# Shaping a helical minibinder against ALG13

The starting design was an 82-residue minibinder whose three helices lay against ALG13, a subunit of UDP-N-acetylglucosamine transferase. All structures and binding outcomes described here came from computation, and none from experiment.

Target sequence: MGKTVFVTVGTTSFDDLISCVSAKETVRILKGLGYNRLILQIGRGTIEPAPCCTSDFLLEFFRYKDSLVEDIKSADLVISHAGAGSCLETLGEGKPLIVVINEQLMSNHQIELAKQLYKDGHLYYCTCSTIGNTLQTMNLSALKNFSPGKPENFAAFLDKVVGMK

Starting design: KRRRLIRLIRRLAQTVRIIKKSSSTEGLKRVFRRVFDLLERWLDELEDDDDDDDDDDVKLVKEIMTMLMKFLMRFMISLKRA

The two are predicted to dock like this:
Amino acid sequence: MGKTVFVTVGTTSFDDLISCVSAKETVRILKGLGYNRLILQIGRGTIEPAPCCTSDFLLEFFRYKDSLVEDIKSADLVISHAGAGSCLETLGEGKPLIVVINEQLMSNHQIELAKQLYKDGHLYYCTCSTIGNTLQTMNLSALKNFSPGKPENFAAFLDKVVGMK
Amino acid sequence: KRRRLIRLIRRLAQTVRIIKKSSSTEGLKRVFRRVFDLLERWLDELEDDDDDDDDDDVKLVKEIMTMLMKFLMRFMISLKRA
């Protein structure tokens, strides 16, 4: 009956994210939502959360893998830094996604991309300080999947942009 | 700088048309990553050059990045057969 949360910072460092998702309060919230496995990719970060393997909960971490496909496919929720690659892989697998914004390190365009995807109903975003509230208020079943697209629509958009000057 | 952006956009449109015909999921991801990284670099340069965040070029680059992400998600779903 248990569900898995996969947390990733890619190959970069986001210690605040690792700390907040592995904190006792966050783990308590996750347990209350039915999650019993928390798998973290910590990249080059310096915070190593304490592993846990009890009858009620599993917490593991790793730094790097050649591919995250199986970790994403096995997850029921992905919590990720705002990397475009992480968003692509997660949403491409049709998995629920929370993007955590790092206000100190993120540029305005990364925030705006996450905000636009949120407005379109494809993900949730939050900060490290608000992730607990997001977990308690989110409705993952309301997230919209991408429908199959028509590449010619995007190519036509690009042609217009070039022709408009 | 605008001329370089226009050339990138034209090449992207050509690439999108070719991808429709023969692309693998991994090939598409590789193209997306390169284009997205280039657009991010140009956006950073544009924002660092002046304080005008409302520049038409900045707005254009942000719109292209958003549309590219949406296109890639939709096309990858079209390629996946389960």
């Amino acid at each position: 009956m248990g569900k898995t949360v996969f947390v990733t910072v890619g190959t970069t460092s986001f210690d605040d994210l690792i700390s907040c998702v592995s904190a006792k309060e966050t783990v308590r919230i996750l347990k209350g939502l039915g999650y019993n496995r928390l798998i973290l990719q910590i990249g080059r970060g310096t915070i190593e959360p304490a592993p846990c393997c009890t009858s009620d909960f599993l917490l593991e971490f790793f730094r790097y893998k050649d591919s995250l496909v199986e970790d994403i496919k096995s997850a029921d929720l992905v919590i990720s830094h705002a990397g475009a690659g992480s968003c692509l892989e997660t949403l491409g697998e049709g998995k629920p996604l929370i993007v955590v914004i790092n206000e100190q390190l993120m540029s305005n365009h990364q925030i705006e991309l996450a905000k636009q995807l949120y407005k379109d109903g494809h993900l949730y975003y939050c900060t490290c300080s608000t992730i607990g509230n997001t977990l308690q208020t989110m409705n993952l079943s309301a997230l919209k999947n991408f429908s199959p697209g028509k590449p010619e629509n995007f190519a036509a958009f690009l042609d217009k942009v070039v022709g408009m000057k | 700088k605008r001329r370089r952006l226009i050339r990138l956009i034209r090449r992207l449109a050509q690439t999108v048309r070719i991808i429709k015909k023969s692309s693998s999921t991994e090939g598409l991801k590789r193209v997306f990553r390169r284009v997205f990284d280039l657009l991010e670099r140009w956006l950073d340069e544009l924002e660092d050059d002046d304080d005008d965040d409302d520049d038409d070029d900045v707005k254009l680059v942000k719109e292209i990045m958003t549309m590219l992400m949406k296109f890639l998600m939709r096309f990858m779903i079209s390629l996946k057969r389960a």

Binder helix 1 rested on the target's C-terminal helix, around F154, L158 and V162. Helix 2 reached target A84 and H109. Helix 3 made the broadest contact, spanning target L88, L113, F154, F157 and the loop from F146 to G149. Throughout, residues numbered up to 82 belong to the binder, and higher numbers to the target.

Each step tested a set of mutations on the incumbent, the best design up to that point.

## The target's C-terminal helix and the L88 patch

Introduced into the starting binder, I9Y, A13G and F36I were a predicted setback for binding. In helix 1, I9 had packed against target L158 and V162, and A13 against L158, while F36 in helix 2 had covered A84 and L113. The variant could not be placed reliably, so its contacts were unknown. A bulky tyrosine, a helix-weakening glycine or the loss of a ring could each have contributed. The starting design remained the incumbent.

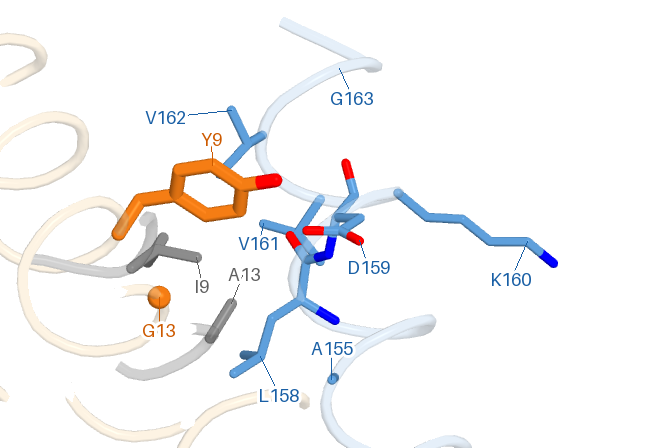
I9Y and A13G near target L158, V161 and V162, with the variant laid onto the earlier pose; old side chains are gray, new ones orange and target residues blue. Throughout, dashed lines are the polar contacts of just the one model drawn; the text follows the consensus of the predictions, so the two can differ.

The interaction between the target and the M67Q/F71Y variant was predicted to benefit. In helix 3, Q67 kept the methionine's contact with target F157 but left F154. Y71 exchanged P151 for N153 and F157 while holding F154. A ring with a polar tip may suit this mix of aromatic and polar neighbors, although the whole binder also shifted, and neither mutation could be credited alone. Both were carried forward.

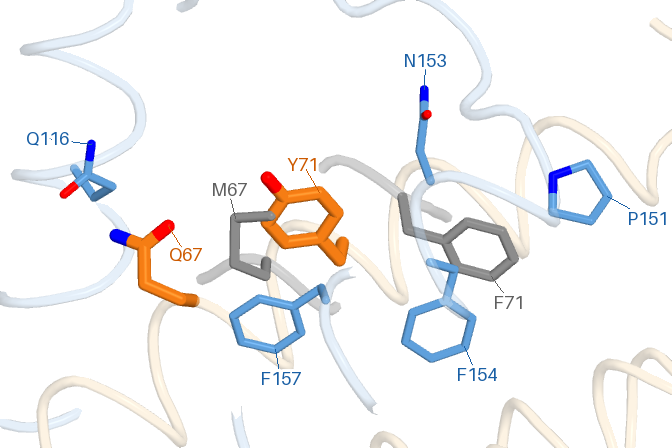
F71Y and M67Q with target P151, N153, F154 and F157.

The M73F/I77D variant probably bound much less strongly, according to the model. Further along helix 3, M73 had fitted among target C87, L88, L113 and F146, and I77 among L88, G92, F146 and P148. No trustworthy pose emerged. Aspartate would bring a charge into this greasy patch, and a rigid phenylalanine might not fit where methionine could bend. The incumbent stayed.

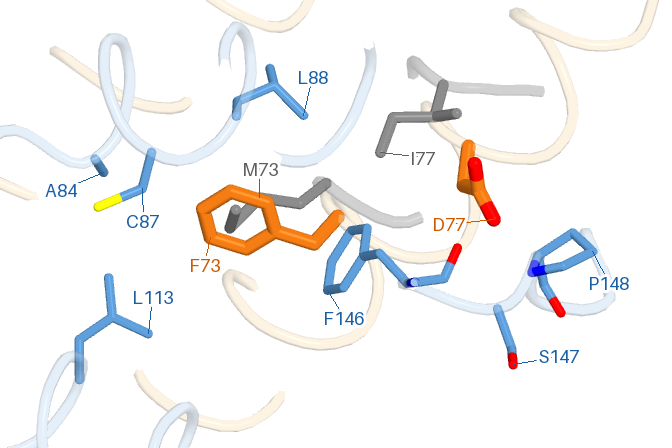
M73F and I77D near target C87, L88, L113, F146 and P148.

Made together, E47D, L72E and M73L were a computed setback, and were dropped. The shorter D47 in helix 2 no longer reached target S107 and H109, and E72 gave up the leucine's packing on F154. L73 kept C87, L88 and F146 but lost L113, suggesting that methionine's reach was useful there.

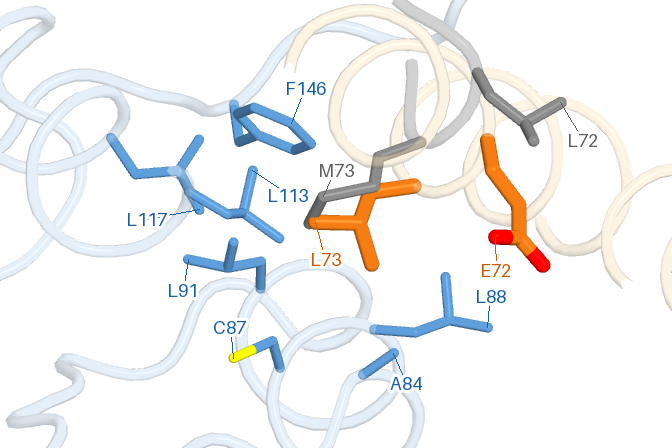
M73L and L72E near target C87, L88, L113 and F146.

The modelled interaction with the L60I/Q67A/I77W variant suffered badly, leaving the incumbent in place. L60 had only grazed target M164, whereas Q67 had lain against F157 and I77 had occupied the patch by L88 and G92. With no dependable pose, the cause was uncertain. Alanine offers little surface to F157, and tryptophan may have been too large for position 77.

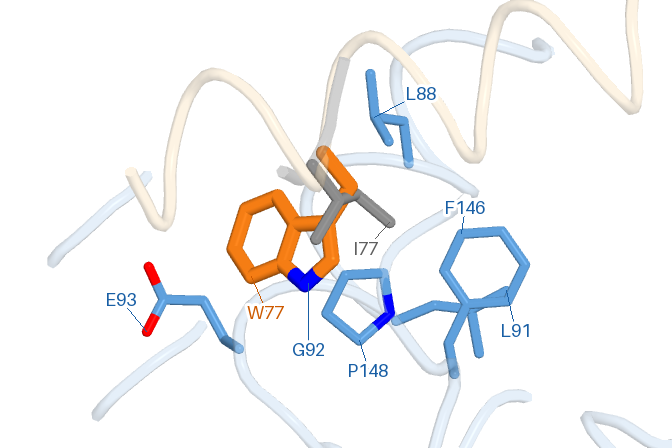
I77W near target L88, G92, F146 and P148.

## Around target V161, A84 and F154

The I9K/I64W/T66V variant was expected to bind less strongly and was set aside. I9 had packed against target L158, V161 and V162, but the charged K9 merely brushed M164 and K165. In helix 3, W64 added M164 to its V161 contact, and V66 added E112 and Q116 to L113. Those gains may have been outweighed by looser packing along helix 1, where L12 and V16 also lost contacts.

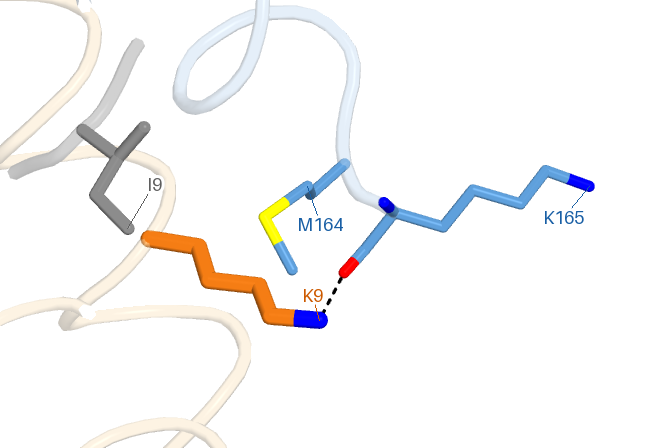
I9K near target M164 and K165, with the old binder laid onto the new pose.

Placed in the incumbent, F36Y and I64T were a predicted setback and were not kept. F36 had touched target A84, G85 and L88, while Y36 held only A84. The smaller, polar T64 scarcely met V161, where isoleucine had packed. Both mutations brought a hydroxyl toward nonpolar surface, a plausible cost. Binder R74 also lost hydrogen bonds to target H122 and the S147 backbone.

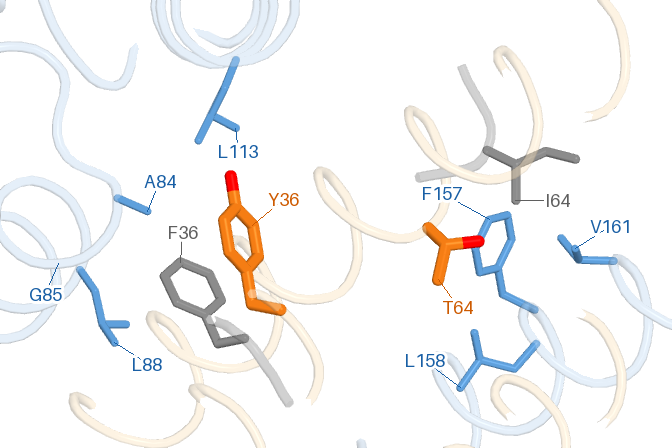
F36Y and I64T near target A84, G85, L88, F157 and V161.

The computed interaction between the target and the K20E/Y71N variant was essentially unaffected, so the incumbent stayed. E20 in helix 1 lost the lysine's contact with target P151. N71 lost N153 but still met F154 and F157. Apparently a ring at 71 was not essential, unless the two mutations offset each other.

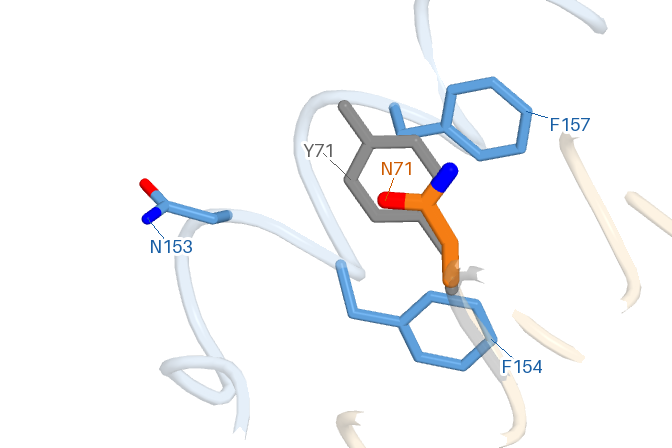
Y71N with target N153, F154 and F157.

## The L113 helix and the F146 loop

The L43M/K70I/I77L variant was predicted to bind more strongly and became the incumbent. K70 had formed a salt bridge with target D120, whereas I70 packed against L113, Q116, L117 and F146. M43 in helix 2 still touched H109, and L77 kept the isoleucine's partners. Position 70 was therefore the likeliest source of the gain, though it was not tested alone. Burying nonpolar surface can be worth more than a salt bridge that competes with water.

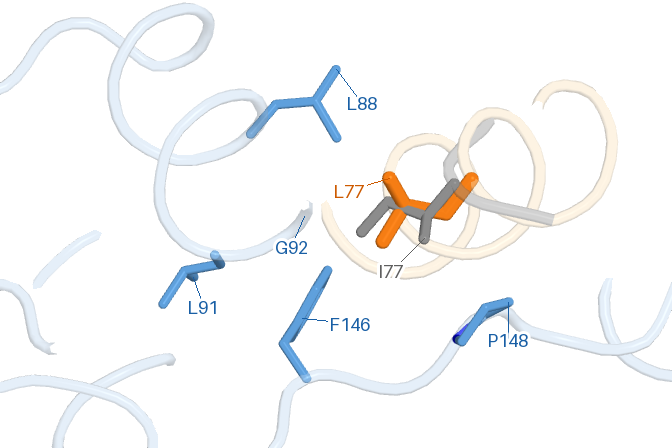
I77L with target L88, G92, F146 and P148.

Introduced into this binder, R10L, R74V and L77Y were a large predicted setback, and were discarded. R74 had lain on target F146 and hydrogen-bonded to H122 and the backbones of S147 and G149. Valine, with no polar side chain, kept only the F146 packing. Y77 lost L88 and P148, and L10 lost the arginine's faint touch on V162. A weakened hold on the target's loop seemed the likeliest explanation.

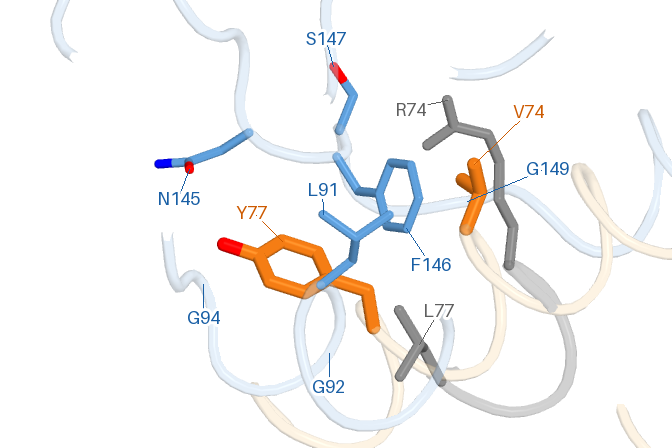
L77Y and R74V near target G92, F146, S147 and G149.

The interaction between the target and the T66I/F75E variant was predicted to benefit greatly, and both helix 3 mutations were adopted. I66 added target E112 to the threonine's L113 and Q116 contacts. E75 kept F154 but released P151. Helix 1 also resettled, with R10 hydrogen-bonding to the M164 backbone and I9 leaving L158 and V162. Isoleucine offers more nonpolar surface and suits a helix better than threonine. Yet valine had reached the same partners in a losing variant, so those contacts alone did not explain the gain.

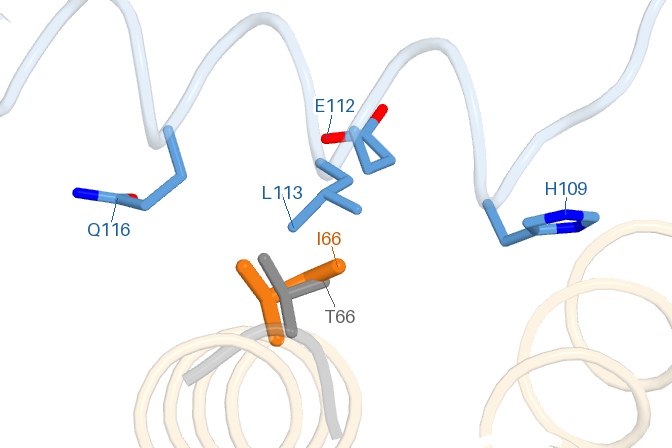
T66I with target H109, E112, L113 and Q116.

The I6L/F36Y/R74K variant probably bound less strongly in the model, and the incumbent stood. L6 in helix 1 lost the isoleucine's contact with target M164, while Y36 stayed on A84. K74 packed against F146 and P148 but made none of the arginine's hydrogen bonds. Positive charge alone seemed a poor substitute for arginine's broad, hydrogen-bonding head.

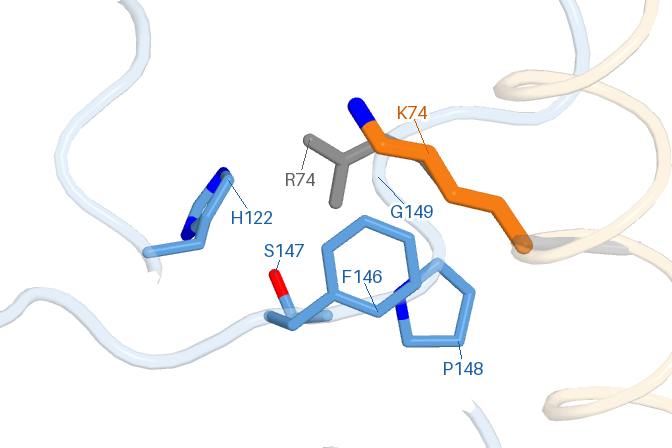
R74K near target H122, F146, S147, P148 and G149.

## Target H109 and the helix 1 contacts

Added to the incumbent, D54L and M65R were a large computed setback and went no further. Loop position 54 had no stable target contact before or after. M65 in helix 3 had none in the incumbent either, and R65 only skimmed target H109. These local contacts did not account for the drop, but binder R10 lost its hydrogen bond to the M164 backbone and A13 left V161, hinting at an indirect effect.

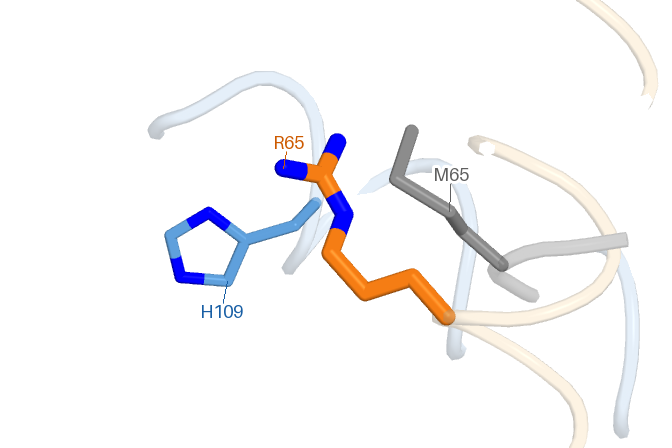
M65R beside target H109.

The predicted interaction with the R17H/M65R variant suffered heavily, and the incumbent was retained. R17 in helix 1 had packed against target L158 and V162 and formed a salt bridge with D159. The shorter, mostly neutral histidine kept none of this. R65 rested on H109, and binder R10 and A13 again lost contacts. Because M65R was shared with the previous step, the decline could not be assigned to R17H alone.

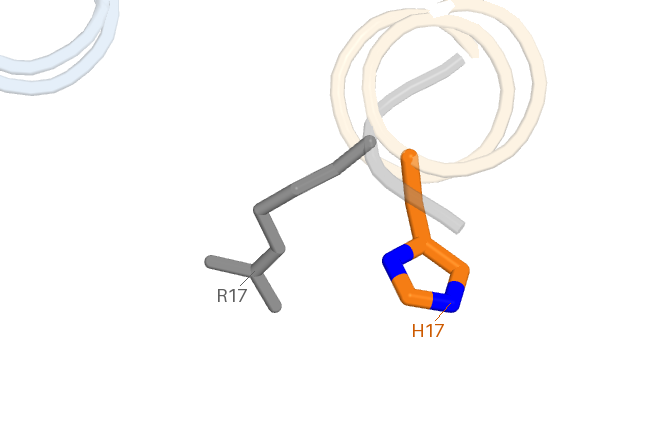
R17H, with the old binder laid onto the new pose and no target residue close enough to be drawn.

The A13V/M43K/Y71H variant was modelled as binding less strongly and was not adopted. V13 added target L158 and V162 to the alanine's V161 contact. M43 had packed against H109 and E112 and made a backbone hydrogen bond to N108, whereas K43 just grazed N108. H71 lost N153, but so had asparagine in a neutral variant, which pointed more toward lost packing at 43 or crowding at 13.

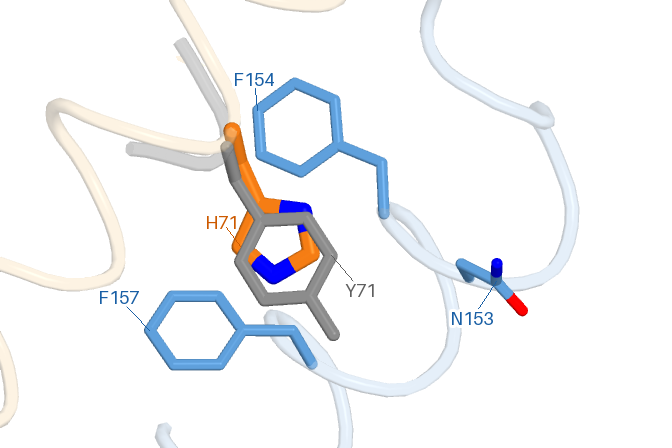
Y71H with target N153, F154 and F157.

Introduced into helix 1, I9L, V16L and K20I were a predicted improvement and were carried forward. L9 touched target V161 more lightly than isoleucine had, L16 kept L158 but left F154, and I20 took over the lysine's contact with F154. Nearby, A13 gained L158 and R17 gained packing on A155 and D159. The benefit may have come from better seating of the whole helix, helped by leucine's helical preference and a nonpolar partner for F154.

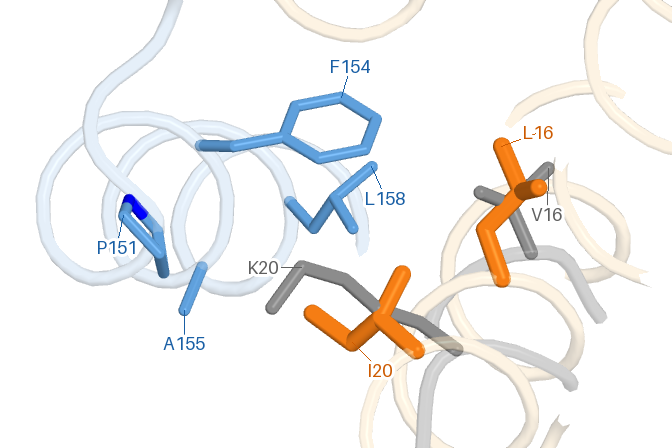
K20I and V16L near target P151, F154, A155 and L158.

The interaction between the target and the E40L/Y71F/R74Y variant was predicted to suffer severely, so the incumbent held. E40 in helix 2 had hydrogen-bonded to target H109, while L40 packed against A84 and Q110 instead. F71 kept the tyrosine's partners. Y74 still bonded to H122 but lost the hydrogen bonds to the S147 and G149 backbones. Losing polar anchors on two helices plausibly explained the fall.

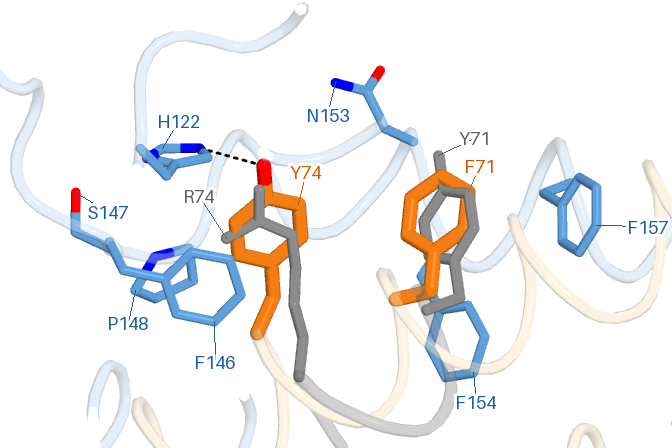
R74Y and Y71F near target H122, F146, S147, N153, F154 and F157.

## The interface as a whole

The best design carried I9L, V16L, K20I, L43M, T66I, M67Q, K70I, F71Y, F75E and I77L. It was predicted to bind far more strongly than the starting design, with a confidently modelled interface.

Final design: KRRRLIRLLRRLAQTLRIIIKSSSTEGLKRVFRRVFDLLERWMDELEDDDDDDDDDDVKLVKEIMIQLMIYLMREMLSLKRA

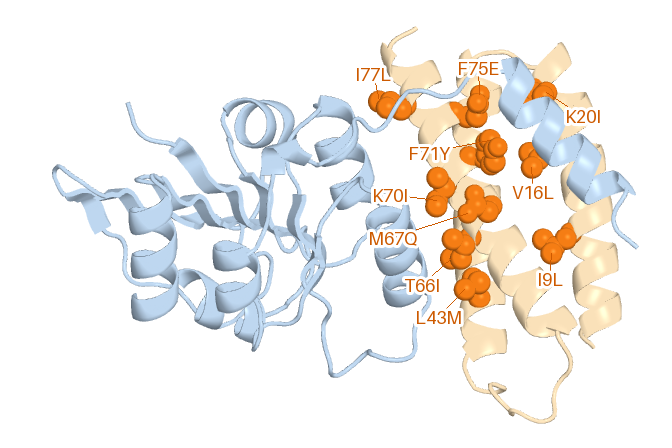
The final complex, with the target pale blue, the binder pale orange and side chains that differ from the start shown as orange spheres.

Because mutations always came in groups, the preference at any single position remained an inference. The predictions favored aliphatic side chains along binder helix 3: isoleucine at 66 and 70 against target L113 and Q116, isoleucine at 64 against V161, flexible methionine at 73 against L88 and F146, and leucine at 77 by G92 and P148. On helix 1, they favored small A13, with L16 and I20 covering target L158 and F154. On helix 2, they favored F36 on A84 and M43 on H109.

Polar anchors surrounded this packing. Binder R74 held target H122 and the S147 backbone, E40 held H109, R17 paired with D159, and R10 reached the M164 backbone. Tyrosine suited position 71, beside N153, F154 and F157, although asparagine appeared tolerable.

The predictions argued against a charge or a large ring at 9 or 77, arginine at 65, tyrosine at 36, lysine at 43, and every replacement tried for R74.